Nanobody design against a bacterial carrier domain-containing protein

The nanobody covered a patch of helices and loops on its target, a bacterial carrier domain-containing protein. The patch combined nonpolar side chains with an asparagine, serines and backbone groups available for hydrogen bonding.

Target sequence: MNRTTIVEQLKNYIAQDVLLGKDSGLDEMTPLLAWGLINSLEMVKLLRFIRQRFSVDISTDKLSADSFTDIASIANLILEQMPTQS

Starting nanobody: DVQLVESGGGLVQPGGSLRLSCAASGFTSSIPVMGWFRQAPGKEREFIGAIMWEFGLTYYAVSEKGRFTISRDNSKNTLYLQMNSLRPEDTAVYYCAANRVGTFRAEAEYYDYWGQGTLVTVSS

Predicted structure:
Amino acid sequence: MNRTTIVEQLKNYIAQDVLLGKDSGLDEMTPLLAWGLINSLEMVKLLRFIRQRFSVDISTDKLSADSFTDIASIANLILEQMPTQS
Amino acid sequence: DVQLVESGGGLVQPGGSLRLSCAASGFTSSIPVMGWFRQAPGKEREFIGAIMWEFGLTYYAVSEKGRFTISRDNSKNTLYLQMNSLRPEDTAVYYCAANRVGTFRAEAEYYDYWGQGTLVTVSS
């Protein structure tokens, strides 16, 4: 799975399930944390979505403002945590 | 009753370090988001950063990135602010606060609970 596909799936999830269709102007660089778009419950659901869709369990020591600032950063973190293909 | 009690303020030399603590009690459910603010003499209250308590997820104002670290000890219900490479411009009253909504917010009106503040003076 490539970065572009991960970004698209994260964007669709956030637009539909977090913002409930109120996603005017959402893109991969939208500041999710700084604009208050994700609260504590939405974070639990987002982490569950990531586990279910990408088979990635993001540990709490990897959760940071840098890694969760926007969709692009989350996608990069998911790629880093995905199993390597050999 | 929710209570926030800051400690650790004092006089420190430029280039020094200081760790502030904020003991939280009285939450009937999990602590949602806690933040640090400061107010320098003659200035408006400034957002430093916040932590989403359940995950330990931190968010910092751009202006203070790199010198300040927010953390928490879940077993002690205590929020920390580690300040390094302190400068005279960091002189301020530092406040901890809690946000019931559970989102990161820089606007002080979103924080419903406040400590009394602790004074940090950076001077040679």

All structures and changes in binding described here were computed, not measured. Numbering is sequential along each chain and follows no antibody scheme.

At the start, the binder's CDR2 loop lay across the target helix containing Ser40, Met43, Val44 and Leu47 and reached target Leu63 to Ala65. CDR3 met the target between Leu33 and Ser40. Each step made swaps in the best binder so far, the incumbent, and only a variant that outranked it was carried forward.

1. Arg105→Asn replaced a CDR3 residue that grazed target Trp35 and Gly36. The variant's predicted interaction kept about the strength of the starting design, which remained the incumbent. Asn105 made no consistent contact, suggesting that the arginine contributed little in this setting.

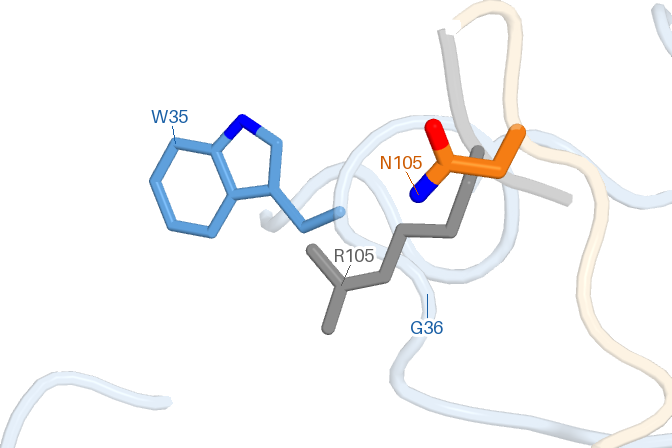
Arg105→Asn near target Trp35 and Gly36, with the old side chain gray, the new one orange and target residues blue. Dashes in these pictures mark polar contacts in a single prediction; the description keeps to bonds found in a majority of the models.

2. Pro32→Asn + Phe55→Asp changed a CDR1 proline that brushed target Ser40 and a CDR2 ring lying against target Ser40, Met43, Val44, Leu47 and Leu63. Built from the incumbent, this variant was predicted to be the weaker binder. It could not be placed reliably on the target. Burying a carboxylate among nonpolar side chains was probably costly, although losing the proline may also have mattered.

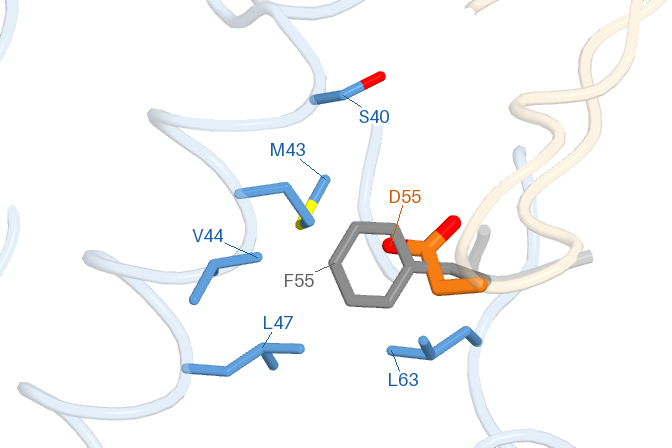
Phe55→Asp, laid onto the earlier design's pose, with target Ser40, Met43, Val44, Leu47 and Leu63.

3. Tyr59→Arg + Thr103→Met + Phe104→Trp altered CDR2 and CDR3. The tyrosine had rested on target Ala34 and Ala65, the threonine on target Gly36 and Asn39, and the phenylalanine on target Leu33. Predicted binding deteriorated, and the pose became uncertain. The longer or bulkier side chains may have crowded the interface, but their effects could not be separated.

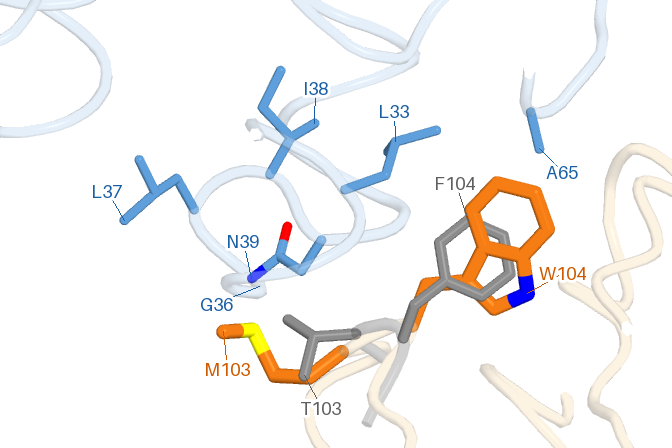
Thr103→Met + Phe104→Trp near target Leu33, Gly36 to Asn39, and Ala65.

4. Tyr59→Met + Phe104→Leu exchanged the ring on target Ala34 and Ala65, and the ring on target Leu33, for nonaromatic hydrophobic side chains. The modelled interaction gained strength, and the variant became the incumbent. Leu104 still met target Leu33, while Met59 had no stable partner. Elsewhere, binder Leu57 reached target Ala65, binder Arg105 settled against target Trp35, and the backbone of binder Val101 hydrogen-bonded to target Asn39. Together, the slimmer side chains may have let the loops seat better.

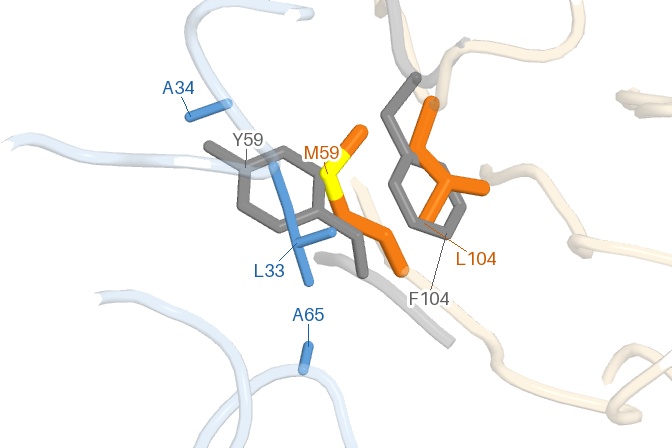
Tyr59→Met + Phe104→Leu with target Leu33, Ala34 and Ala65.

5. Pro32→Ser changed only the CDR1 proline that lightly touched target Ser40. The resulting design was predicted to be a far weaker binder than the incumbent, and no dependable pose emerged. So light a contact hardly explained the loss. Proline restricts the backbone, so it may have held CDR1 in a useful shape.

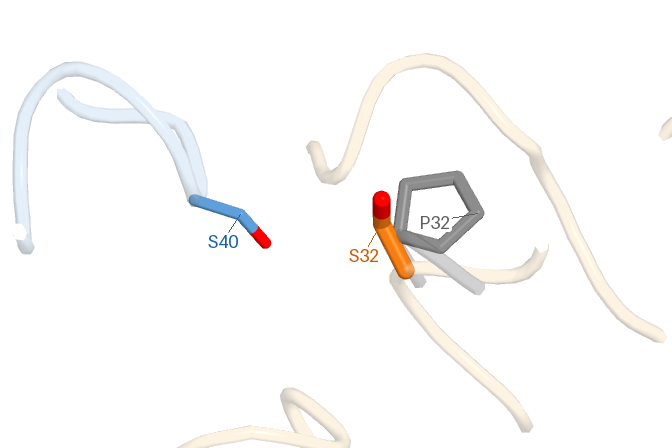
Pro32→Ser beside target Ser40.

6. Ser29→Phe + Arg105→Asn + Ala106→Val involved CDR1 and CDR3. The serine and alanine had no lasting contacts, whereas the arginine lay against target Trp35 and hydrogen-bonded to its backbone. Computed binding deteriorated. None of the new residues held a contact, and binder Val101 lost its bond to target Asn39, although binder Lys65 regained a salt bridge with target Asp66. Losing the hold on Trp35 was a plausible contributor.

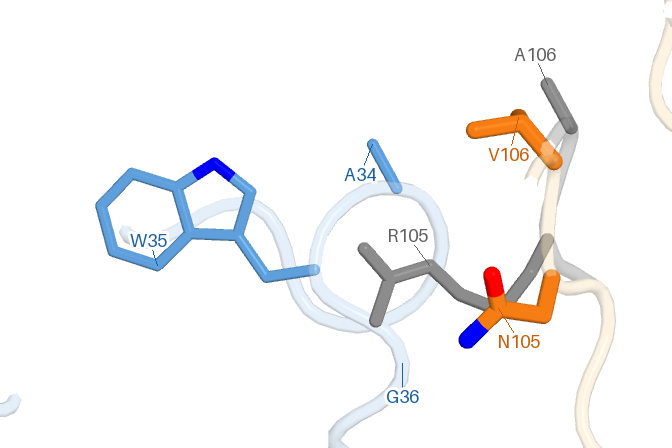
Arg105→Asn + Ala106→Val near target Ala34, Trp35 and Gly36.

7. Val33→Ala + Leu57→Ile + Thr103→Ser made a swap in each CDR. The valine had skimmed target Ser40, the leucine had covered target Leu63, Ser64 and Ala65, and the threonine had rested on target Gly36 and Asn39. The predicted interaction gained strength, making this the incumbent. Ile57 kept the leucine's partners and added target Met43, and binder Met59 now met target Leu33 and Ala34. Ser103 touched its partners only lightly, Ala33 had none, and binder Val101 lost its bond to target Asn39. A better nonpolar fit along CDR2 may have outweighed these losses, though no single swap could be credited.

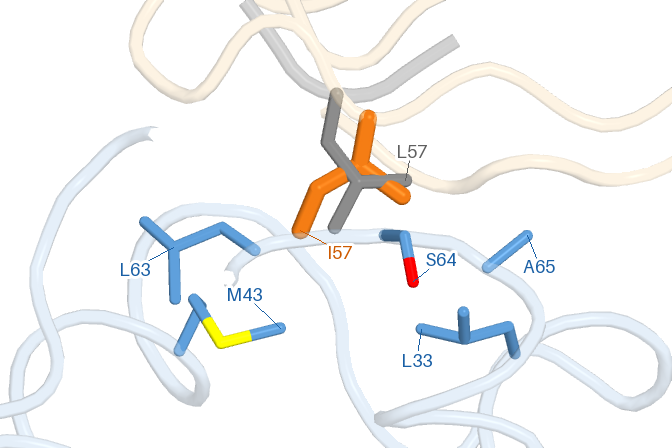
Leu57→Ile among target Leu33, Met43, Leu63, Ser64 and Ala65.

8. Met59→Tyr + Arg105→Asn removed a methionine lying on target Leu33 and Ala34, and an arginine that lay on target Trp35 and Gly36 and bonded to the Trp35 backbone. This variant was expected to be much the weaker binder. Tyr59 met target Ala34 and Ala65 but missed Leu33, Asn105 only skimmed target Leu33 to Gly36, and binder Ile57 left target Met43. Both loops probably fitted less closely.

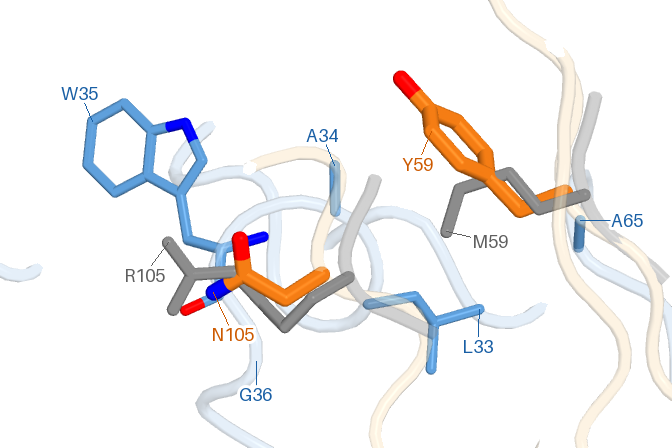
Met59→Tyr + Arg105→Asn with target Leu33 to Gly36 and Ala65.

9. Phe55→Ser replaced the CDR2 ring that sat against target Met43, Val44, Leu47 and Leu63. Predicted binding deteriorated sharply, leaving no trustworthy pose. A small polar serine presumably could not cover this hydrophobic patch, a reading consistent with the aspartate variant in step 2.

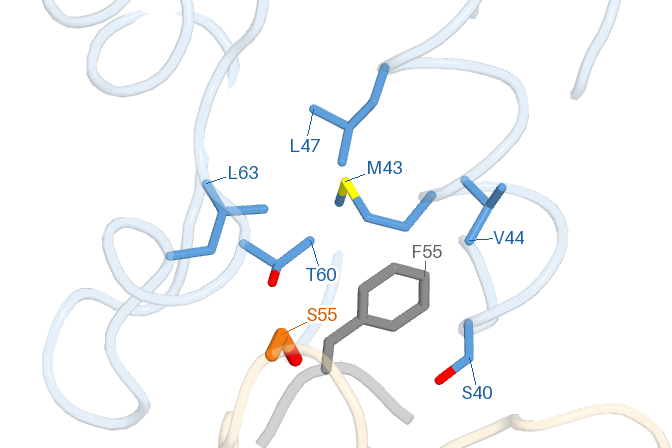
Phe55→Ser facing target Met43, Val44, Leu47 and Leu63.

10. Glu54→Met + Val101→Asp + Arg105→Asn changed a CDR2 glutamate grazing target Val44, a CDR3 valine grazing target Asn39 and Ser40, and the arginine on target Trp35 and Gly36. The computed interaction lost strength against the incumbent. Met54 and Asp101 kept the same faint contacts, while Asn105 made only glancing ones, without the Trp35 hydrogen bond. Binder Ser103 settled onto target Asn39, but binder Ile57 left target Met43. The lost hydrogen bond offered the most visible explanation, though it was not isolated.

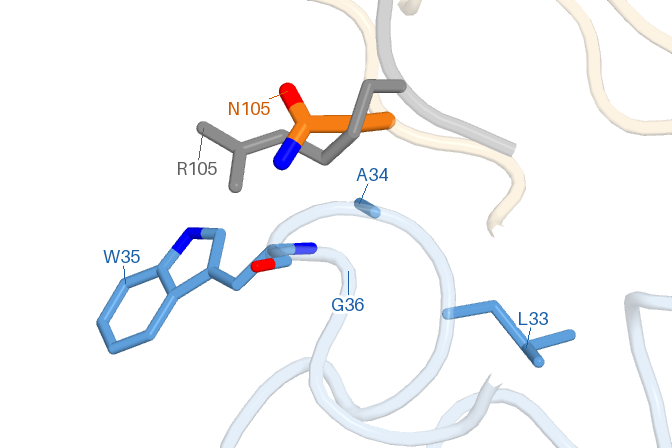
Arg105→Asn beside target Leu33, Ala34, Trp35 and Gly36.

11. Thr58→Ile + Met59→Tyr + Val101→Asp replaced a CDR2 threonine brushing target Ala65, the methionine on target Leu33 and Ala34, and the valine brushing target Asn39 and Ser40. The variant was modelled as the weaker binder. Ile58 stayed peripheral, and Tyr59 met only target Ala34. Asp101 hydrogen-bonded to target Asn39 and binder Phe55 reached target Ser40, but binder Pro32 lost a backbone hydrogen bond to that serine. As in step 8, tyrosine missed target Leu33, which may have helped outweigh the added polar contacts.

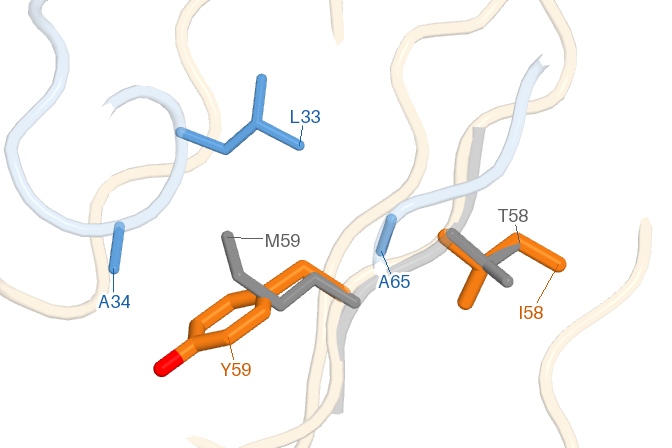
Thr58→Ile + Met59→Tyr near target Leu33, Ala34 and Ala65.

12. Arg105→Asn was made alone, now on an incumbent whose arginine lay against target Trp35 and Gly36 and bonded to the Trp35 backbone. Predicted binding deteriorated. Asn105 merely brushed target Ala34, Trp35 and Gly36, and the hydrogen bond was gone. The contrast with step 1 suggested that the swap became costly once the arginine had a firm contact that asparagine did not replace.

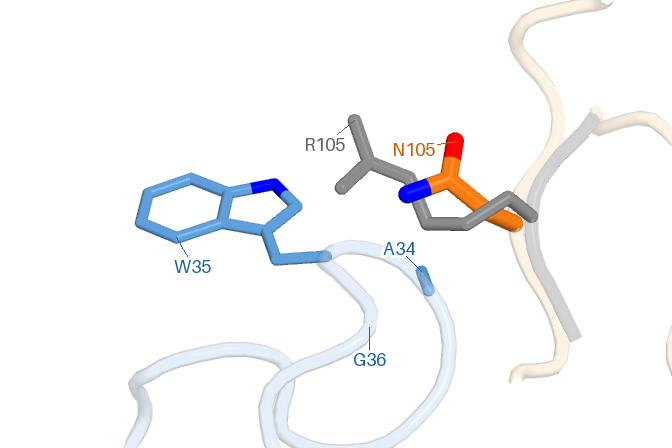
Arg105→Asn with target Ala34, Trp35 and Gly36.

13. Ile57→Thr + Leu104→Thr + Arg105→Leu changed the isoleucine on target Met43 and Leu63 to Ala65, the leucine on target Leu33, and the arginine on target Trp35 and Gly36. The predicted interaction lost a great deal of strength, and the binder's placement was unresolved. The threonines brought hydroxyl groups to largely nonpolar sites, and a leucine side chain cannot donate a hydrogen bond. Any of these changes could have contributed.

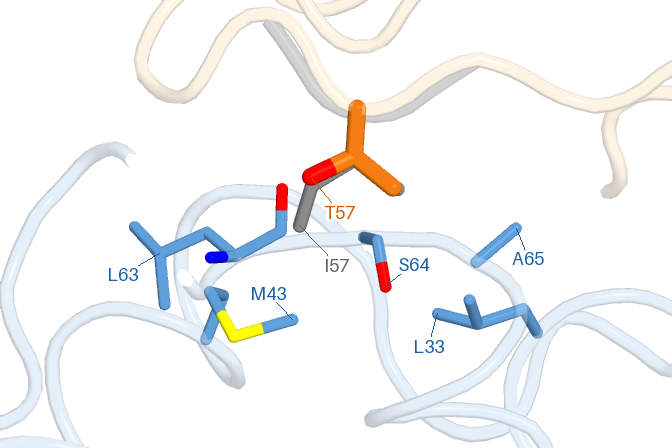
Ile57→Thr, laid onto the earlier design's pose, with target Leu33, Met43 and Leu63 to Ala65.

14. Thr58→Ile + Gly102→Ala + Arg105→Phe replaced the threonine grazing target Ala65, a CDR3 glycine whose backbone hydrogen-bonded to target Ser40, and the arginine on target Trp35 and Gly36. This design was computed to be a far weaker binder, with no reliable pose from which to read contacts. An added methyl group may have obstructed the close approach to Ser40, although the other swaps could not be excluded.

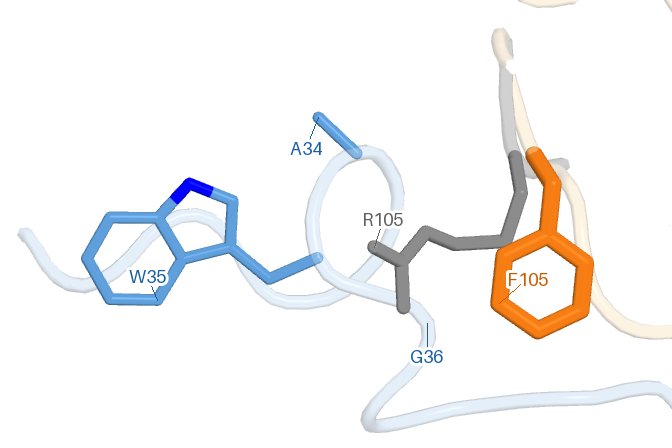
Arg105→Phe, laid onto the earlier design's pose, near target Ala34, Trp35 and Gly36.

15. Val101→Asp + Arg105→Ile exchanged the valine skimming target Asn39 and Ser40 and the arginine bonded to target Trp35. Predicted binding remained comparable, so the incumbent stayed. Asp101 lay against target Asn39 and hydrogen-bonded to it through both backbone and side chain, while Ile105 only grazed target Leu33 to Trp35. A gain in one part of CDR3 may have balanced a loss in another.

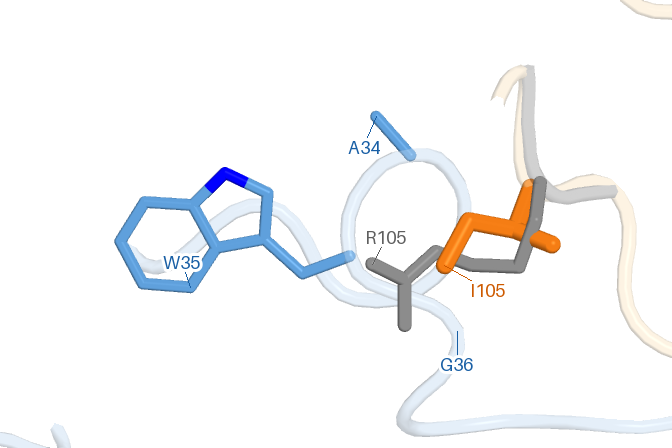
Arg105→Ile beside target Ala34, Trp35 and Gly36.

16. Glu54→Met changed just the CDR2 glutamate that lightly touched target Val44. The modelled interaction gained strength, and this variant became the incumbent. Met54 still only grazed Val44, and binder Ile57 lost contact with target Met43, so the contacts did not explain the gain. Removing a charge beside a nonpolar surface may have helped, a benefit presumably masked by the accompanying swaps in step 10.

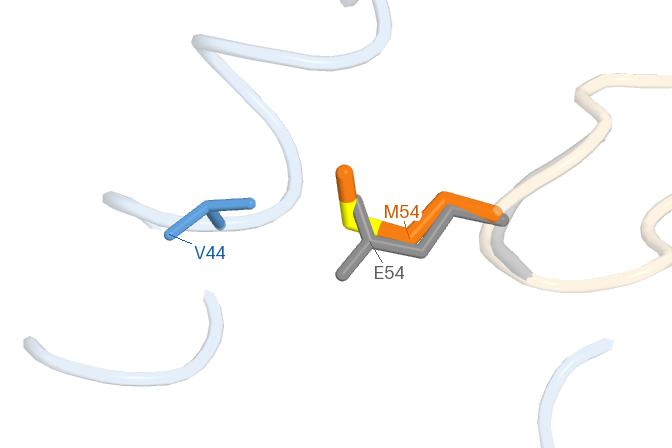
Glu54→Met beside target Val44.

17. Ala106→Val enlarged a CDR3 residue that had no consistent contact with the target. The variant was predicted to be a weaker binder than the incumbent. Val106 found no partner either, and binder Met59 lost contact with target Leu33. The effect was probably indirect, perhaps a shift in the loop to accommodate the branched side chain.

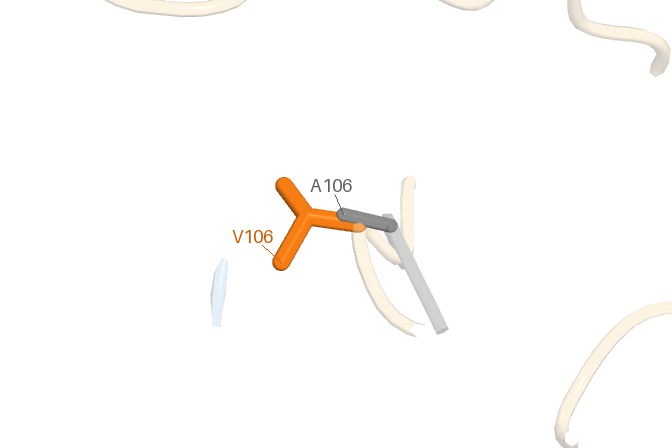
Ala106→Val, with no target residue close enough to be drawn.

18. Arg105→Asn + Ala106→Val + Tyr111→Trp fell entirely within CDR3. The arginine had lain on target Trp35 and Gly36 and bonded to the Trp35 backbone, while the alanine and tyrosine had no lasting contacts. Predicted binding improved, and the variant became the incumbent. Asn105 now reproduced the arginine's contacts, including the hydrogen bond. Val106 rested on target Ala34 with a hydrogen bond between their backbones, and binder Val101 settled against target Asn39. Trp111 had no stable target partner but may have reshaped the loop, bringing the shorter asparagine within reach. That role was not isolated, since step 6, which shared the other two swaps, also differed elsewhere.

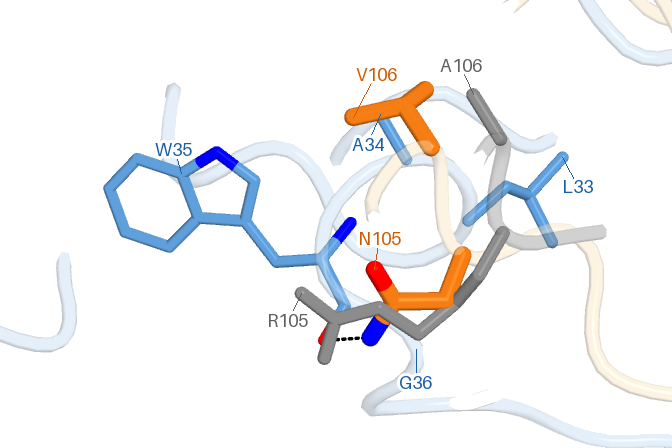
Arg105→Asn + Ala106→Val with target Leu33, Ala34, Trp35 and Gly36.

The best design overall came from step 18 and carried Val33→Ala + Glu54→Met + Leu57→Ile + Tyr59→Met + Thr103→Ser + Phe104→Leu + Arg105→Asn + Ala106→Val + Tyr111→Trp. Its predicted binding was far better than the starting design's, and its interface was modelled with confidence.

Final nanobody: DVQLVESGGGLVQPGGSLRLSCAASGFTSSIPAMGWFRQAPGKEREFIGAIMWMFGITMYAVSEKGRFTISRDNSKNTLYLQMNSLRPEDTAVYYCAANRVGSLNVEAEYWDYWGQGTLVTVSS

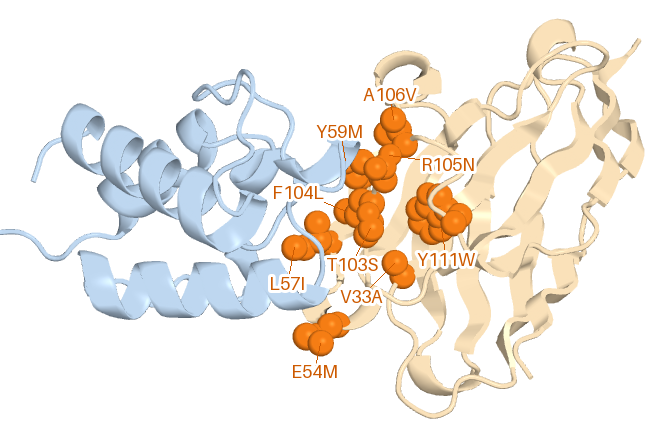
The whole final complex, with the target pale blue, the binder pale orange and side chains that differ from the start as orange spheres.

Against this target, the predictions favored a hydrophobic CDR2 face: binder Phe55 over target Met43, Val44, Leu47 and Leu63, binder Ile57 along target Leu63 to Ala65, and a flexible binder Met59 over target Leu33, Ala34 and Ala65. Binder Leu104 added nonpolar cover for target Leu33, and methionine was preferred to glutamate at binder position 54. Binder Met52 lay against target Asn39 and Ser40 but was never varied.

They also favored a CDR3 close enough to hydrogen-bond with the target's backbone, through binder Val101 and Gly102 at target Ser40 and binder Val106 at target Ala34. Binder position 105 did best with a side chain that bonded to the backbone of target Trp35, either arginine or, in the company of Val106 and Trp111, asparagine. Swaps that were unfavorable alone could thus belong to a favorable combination.

The clearest things to avoid in the binder were serine in place of the ring at 55 or of the proline at 32. Tyrosine or arginine at 59, threonine at 57 and 104, added bulk at 103 and 104, and alanine at 102 also appeared in variants predicted to bind more weakly, though only alongside other swaps.